Designing a nanobody against a STAS domain protein

The target is a STAS domain-containing protein from Verrucomicrobiota, and the sequence used may be just one domain of it. Its site is made of helices and loops, with hydrophobic side chains lying among charged ones. All structures and binding outcomes here are computationally predicted, not measured.

Target sequence: MESSIQVGVNGPAVWVRVEGKGSFLNSGNFKEFAREMVNRGYREFVVDLENCVMMDSTFMGTLAGVALRLKELGQGNLHVVHCRQRSRELLSGLGLDQIFDIHANGSAAPECELLKNQPKPASSEGEKEERAKEMLDAHEALCEAAPENLARFKDVLDFLKQDLRHETASK

Starting nanobody: EVQLVESGGGLVQPGRSLTLSCAASGFTLSAGIAGWYRQAPGKQRELVAAIIDERINYADSVKGRFTISRDNAKNSIYLQMNSLRPEDTALYYCAAAGDNGMGLYWGQGTQVTVSS

Modelled complex:
Amino acid sequence: MESSIQVGVNGPAVWVRVEGKGSFLNSGNFKEFAREMVNRGYREFVVDLENCVMMDSTFMGTLAGVALRLKELGQGNLHVVHCRQRSRELLSGLGLDQIFDIHANGSAAPECELLKNQPKPASSEGEKEERAKEMLDAHEALCEAAPENLARFKDVLDFLKQDLRHETASK
Amino acid sequence: EVQLVESGGGLVQPGRSLTLSCAASGFTLSAGIAGWYRQAPGKQRELVAAIIDERINYADSVKGRFTISRDNAKNSIYLQMNSLRPEDTALYYCAAAGDNGMGLYWGQGTQVTVSS
């Protein structure tokens, strides 16, 4: 079953439905969408995990980045709804229950449409580098959200930083 | 139980080749971060090769001689080492991020010794 991110609006709220796995493959497109919606004045985000089976640390870090941005602006919130035990364990394991409004239930999702769910394979060294930087930014956001994540992701951060310091392999 | 298990190390003569394998169990290699490190006696651990999503990078000392690959269907990563030199002698570790959100996992290492 293919994973996807679906998006919509319901009054003042942006709705984000995670279908299947939320992962590094769709985190960059979601981050760009969220940035645009914040720029348009939206401050309430609802992340619907009813059909979510897994999230990796890059996706959860991207969610953390959105929530931290809303707190920095002094307005709004990121709510997680239909958050079942497995998803709560993933989020709480990274300390994200401290910055999200997490609920086991919630209202039914409005009509949503597919966020572009085929991130193009990175075809240039610049595009590949940008994706690695997005992965780094996500893990830094996890560390900002919960200090315990510094030790947890030290090796991941070092790995990504070393990769980004190397010249792009063109030869 | 979460494990990365390296294999394929051994004693070889300079100029020869080895293929290292690393099999993951207890998690999947779906987070897009995997690589090989090595540690020679008395030296710090250093990155040899990395795959991050589709981006591949190599240490300058191994470019053109080593090739990293990942097979997600077999839940494994590989390091093809050609034209081996005595300075490649080290304990080689694989590393990968798991899909359980807990960071980077490391194997126990496999020894590669290059000498006449």
């Amino acid at each position: 079953m293919e994973s996807s991110i679906q998006v919509g609006v319901n009054g003042p709220a942006v709705w984000v439905r995670v279908e299947g796995k939320g992962s590094f493959l769709n985190s960059g497109n979601f981050k760009e969408f969220a940035r645009e919606m914040v720029n348009r004045g939206y401050r309430e985000f609802v992340v619907d995990l009813e059909n979510c089976v897994m999230m990796d640390s890059t996706f959860m870090g991207t969610l953390a980045g959105v929530a931290l941005r809303l707190k920095e602006l002094g307005q709004g919130n990121l709510h997680v709804v239909h958050c079942r035990q497995r998803s709560r364990e993933l989020l709480s394991g990274l300390g994200l229950d401290q910055i999200f409004d997490i609920h086991a239930n919630g209202s039914a999702a409005p009509e949503c449409e597919l966020l572009k769910n085929q991130p193009k394979p990175a075809s240039s060294e610049g595009e590949k580098e940008e994706r690695a930087k997005e992965m780094l930014d996500a893990h830094e956001a996890l560390c900002e959200a919960a200090p315990e994540n510094l030790a947890r992701f030290k090796d991941v951060l070092d790995f990504l930083k070393q990769d980004l310091r190397h010249e792009t392999a063109s030869k | 139980e979460v494990q990365l298990v390296e294999s394929g190390g051994g004693l070889v003569q300079p100029g020869r080749s080895l293929t290292l394998s690393c099999a993951a169990s207890g998690f999947t290699l779906s987070a897009g971060i995997a690589g090989w490190y090595r540690q020679a006696p008395g030296k710090q651990r250093e990155l040899v090769a990395a795959i991050i999503d589709e981006r591949i990078n190599y240490a300058d000392s191994v470019k053109g001689r080593f090739t990293i690959s990942r097979d997600n269907a077999k839940n494994s990563i590989y390091l093809q080492m050609n034209s081996l030199r005595p300075e490649d002698t080290a304990l080689y570790y694989c590393a990968a991020a798991g899909d359980n959100g807990m960071g980077l996992y490391w194997g126990q290492g496999t020894q590669v010794t290059v000498s006449s």

Each candidate makes one change to the working design, the best nanobody so far.

What happens with N57L, in CDR2? The nanobody's N57 hydrogen-bonds to the target's D163. The candidate ranks far worse, and the calculation cannot place it reliably. Leucine is similar in size but has no amide, so losing the polar contact is a likely cause.

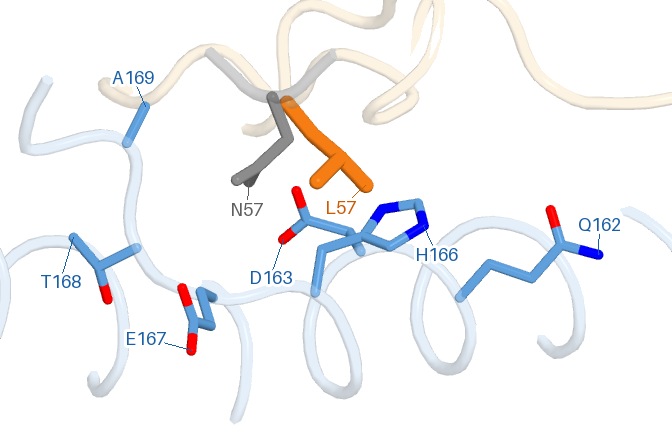
N57L laid onto the earlier pose near target D163 and H166, with the old side chain gray, the new one orange and target residues blue. In every panel, a dashed line is a polar contact in that particular model; the discussion ignores those that don't recur across predictions.

How does A50F fare? This CDR2 alanine rests against the target's F159. Computed binding goes down. The new ring touches target F159, Q162 and D163, while elsewhere the nanobody gains polar contacts with target D155 and H166 and loses one with K21. Despite the added contacts, the ring may be bulky enough to shift the fit.

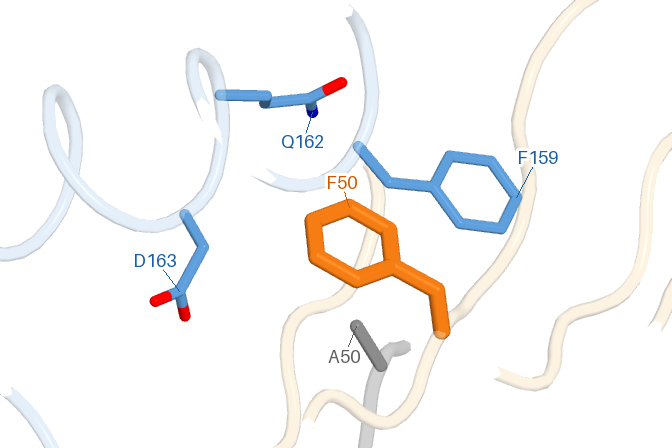
A50F beside target F159, Q162 and D163.

What does R55K do? In CDR2, R55 lies against target K128, E129 and D163, forming a salt bridge with D163 and a hydrogen bond to its backbone. The change is strongly disfavored by the calculation, and no dependable pose emerges. Lysine keeps the charge, which suggests that arginine's reach and multiple hydrogen-bond donors matter.

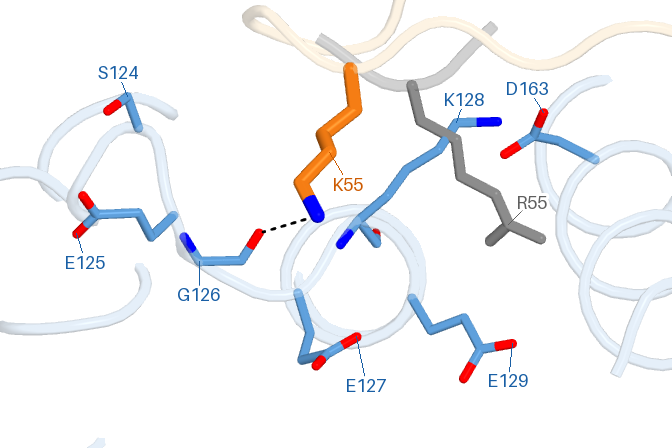
R55K near target K128, E129 and D163.

What about G35Q, in CDR1? The glycine only grazes the target's F159. The predicted loss is large, and the placement becomes uncertain. There may be no room for a glutamine side chain so near that ring.

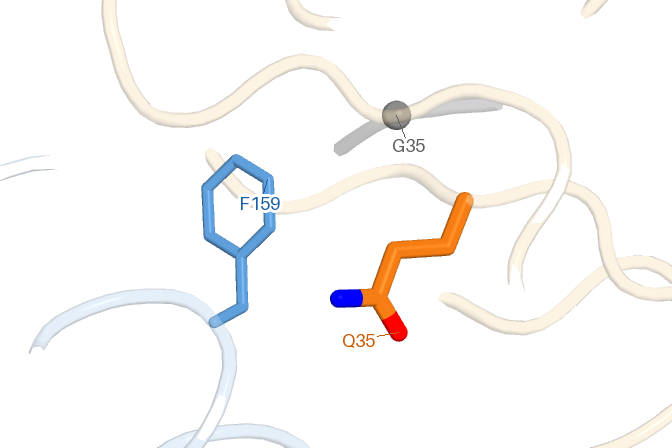
G35Q next to target F159.

Where does D53W rank? D53, in CDR2, sits against target F24 and R131 and forms a salt bridge with the arginine. This candidate comes out behind in the prediction. Its contacts cannot be read with confidence, but a large neutral ring is probably a poor trade for the charge pair.

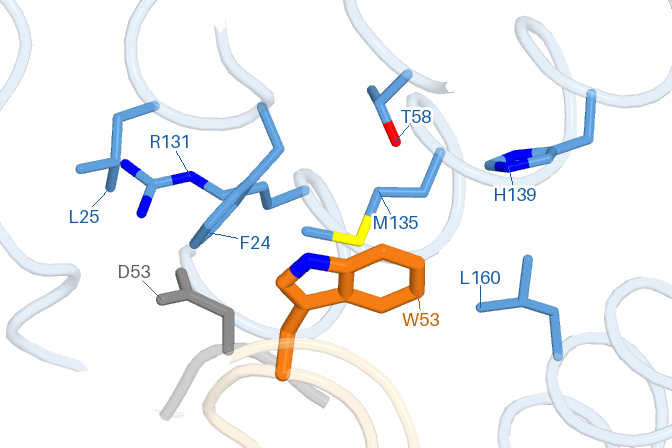
D53W among target F24, R131 and M135.

What follows from A34H? This CDR1 alanine has only marginal contact with the target's F159. Computed binding goes down sharply, with no trustworthy pose. So faint a contact hardly explains the result, though histidine might crowd the nanobody's own fold.

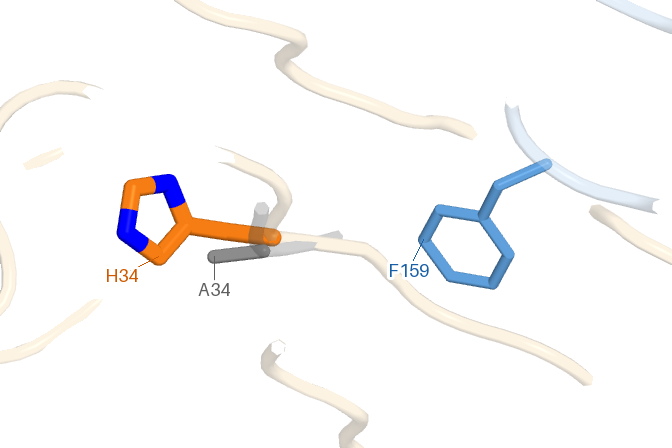
A34H with target F159.

How does CDR3 respond to L104N? The leucine leans on target D155 and V156. The candidate falls far behind in the prediction, and its position on the target is unclear. A polar amide is presumably less suited than leucine to covering the target's valine.

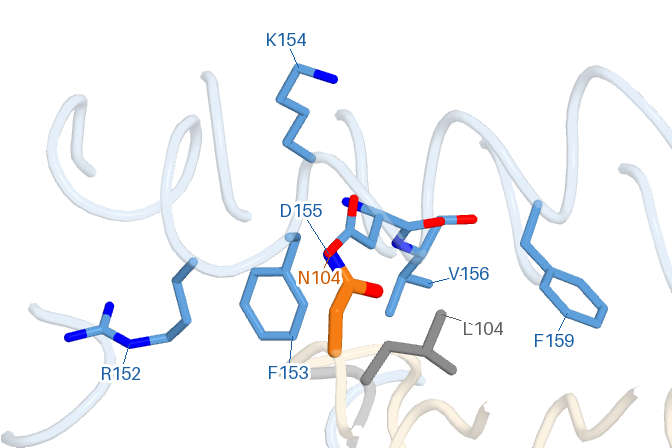
L104N laid onto the earlier pose beside target D155, V156 and F159.

What is the effect of I33M? In CDR1, I33 touches target M135 and F159. The candidate ranks far better and becomes the working design. The methionine nestles against target V156, F159 and L160, and the nanobody's L47 gains contact with target Q162. A longer, flexible, unbranched chain seems to fit this hydrophobic patch more fully.

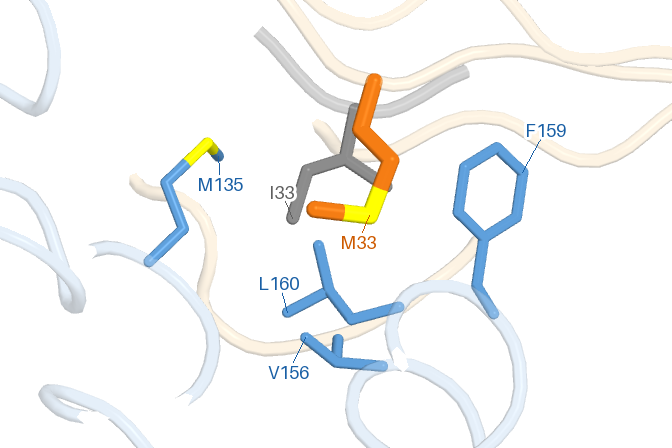
I33M among target M135, V156, F159 and L160.

What comes of I52E? This CDR2 isoleucine contacts target A132, M135, F159 and D163. The calculation disfavors the change. Glutamate still touches target F159 but brings its negative charge close to D163. The nanobody's N100 gains a contact, while its E54 and R55 lose some. Repulsion and reduced hydrophobic contact probably both contribute.

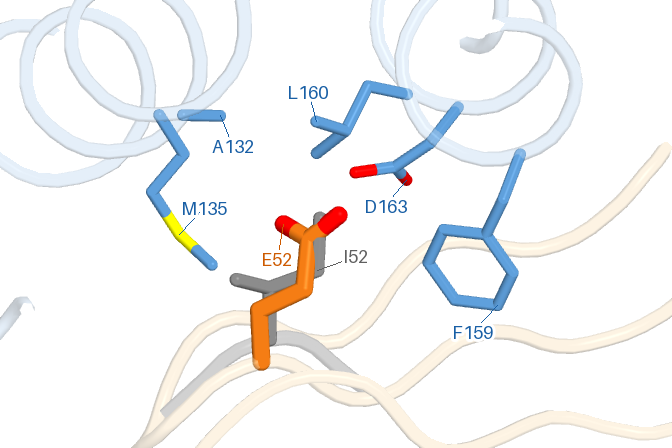
I52E near target M135, F159 and D163.

How does M33V compare? The working design's M33 lies against target V156, F159 and L160. The result is a large predicted loss, without a reliable pose. Valine is branched like the original isoleucine and shorter still, supporting the idea that this position needs reach.

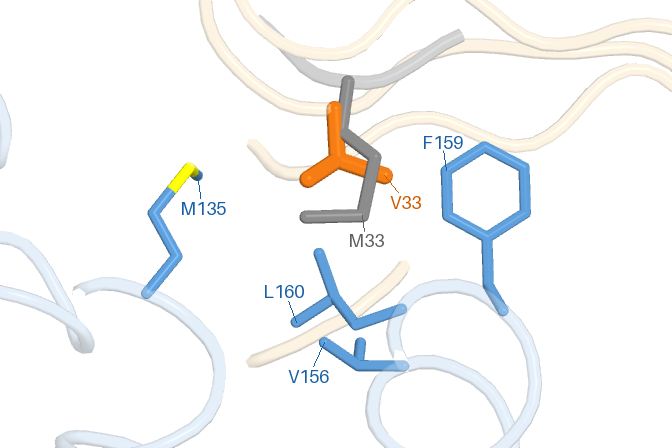
M33V facing target M135, V156, F159 and L160.

What does N57H bring? The nanobody's N57 now hydrogen-bonds to the backbone of target D163 and touches target H166. The candidate ranks far worse and cannot be placed with confidence. Histidine can also form hydrogen bonds, so asparagine's size and geometry appear to matter along with its polarity.

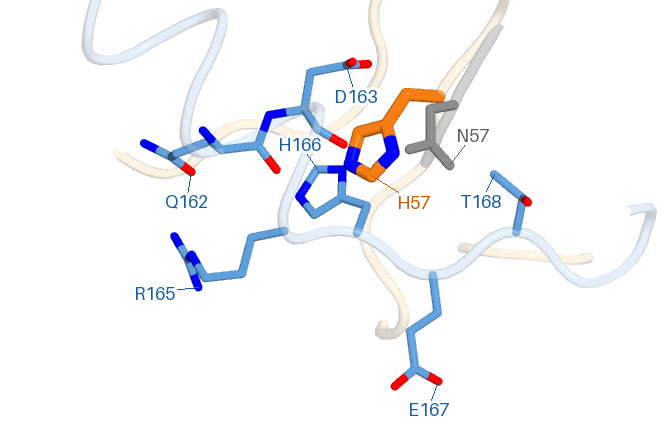
N57H laid onto the earlier pose near target D163 and H166.

And how does N57L fare with M33 in place? It replaces the same asparagine, which meets the target's D163 backbone and H166. Computed binding again drops steeply, and the pose is uncertain. The better fit at position 33 apparently does not remove the need for a small amide here.

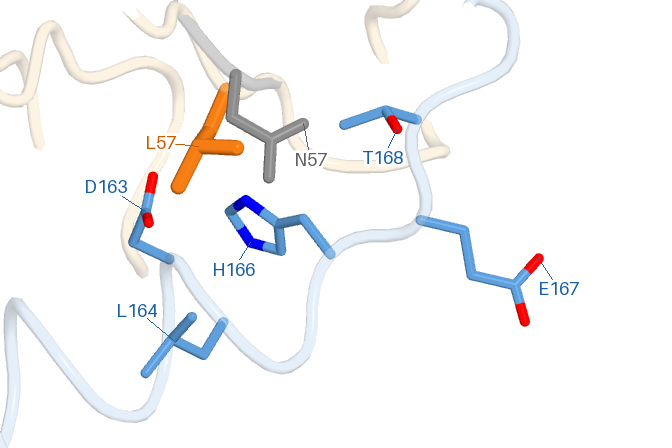
N57L laid onto the earlier pose beside target D163, L164 and H166.

What happens with D53E? The nanobody's aspartate touches target F24 and pairs with the charge of target R131. The candidate ranks worse. Glutamate touches both but makes no salt bridge. The nanobody's R55 gains one with target E125, while its E54 and L104 each lose a contact. Together with D53W, this suggests that the charge must be present and precisely placed.

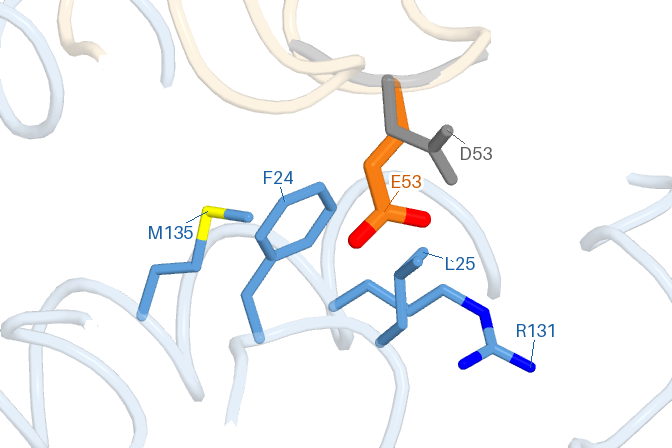
D53E beside target F24 and R131.

What about D99E, in CDR3? The aspartate merely brushes target K21 and D56. The candidate comes out ahead in the prediction, so D99E joins I33M in the working design. Glutamate makes only glancing contact with target M54 and D56, which leaves the gain unexplained.

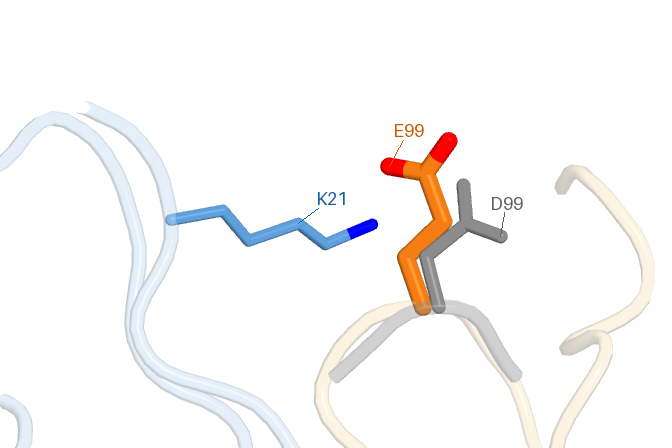
D99E with target K21.

Where does I56V land? This CDR2 residue has no consistent contact with the target. Computed binding is about level, and the change is not kept. Valine makes no lasting contact either, which may be why it matters little, although the nanobody's I52 and R55 each lose a contact with target D163.

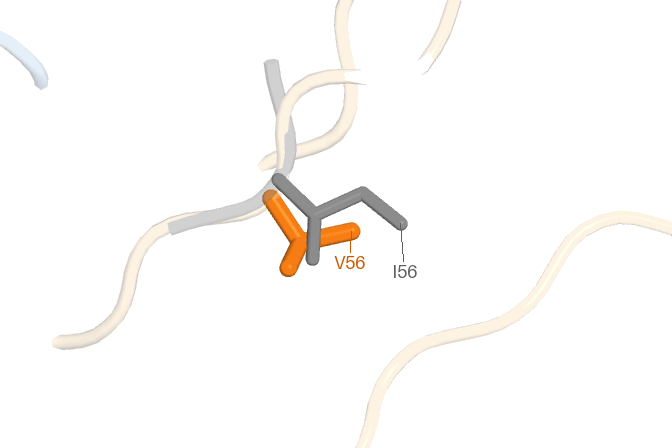
I56V, with no target residue close enough to draw.

What does I52T do? The nanobody's I52 now rests on target M135, F159 and D163. The ranking is essentially unchanged, and isoleucine stays. Threonine touches target A132 and M135 and hydrogen-bonds to D163. The nanobody's A50, E54 and N57 gain contacts, while its Y37 loses a hydrogen bond. Unlike glutamate, a neutral hydroxyl can partner the target's aspartate, perhaps offsetting the smaller hydrophobic surface.

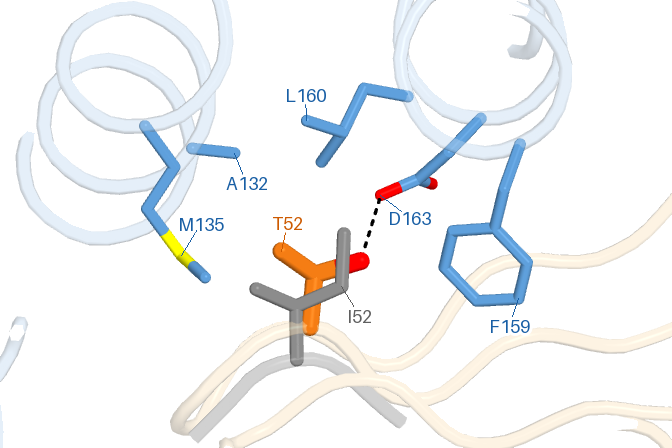
I52T among target A132, M135 and D163.

The best design overall carries I33M and D99E. It ranks far better than the start, and its interface is predicted with confidence.

Final nanobody: EVQLVESGGGLVQPGRSLTLSCAASGFTLSAGMAGWYRQAPGKQRELVAAIIDERINYADSVKGRFTISRDNAKNSIYLQMNSLRPEDTALYYCAAAGENGMGLYWGQGTQVTVSS

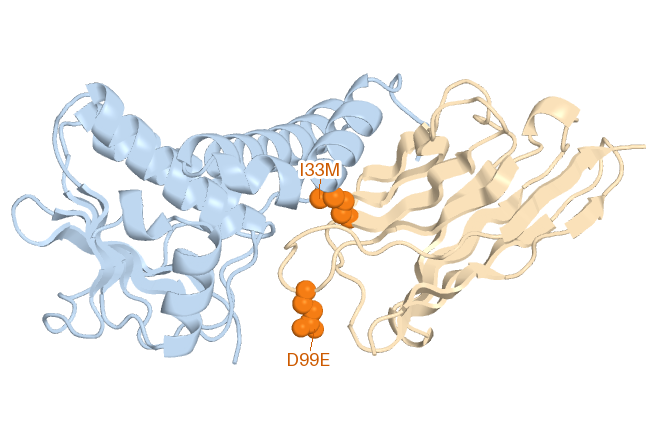
The final complex, with the target pale blue, the nanobody pale orange and the changed side chains as orange spheres.

So what does this target want from a binder? The predictions favor close hydrophobic cover of its M135, V156, F159 and L160. The nanobody's M33, Y37, L47, A50, I52 and L104 all gather on target F159. Long, flexible methionine is preferred to isoleucine or valine at 33, leucine to asparagine at 104, and small residues to the larger ones tried at 34, 35 and 50. Position 52 accepts isoleucine or threonine.

Around that core, the predictions favor specific polar partners: arginine at 55 and asparagine at 57 for target D163, and aspartate at 53 for target R131. Glutamate is favored at 99, for no clear structural reason. The predictions argue against the bulkier residues tried near target F159, a negative charge beside target D163, and even conservative swaps at the nanobody's salt bridges.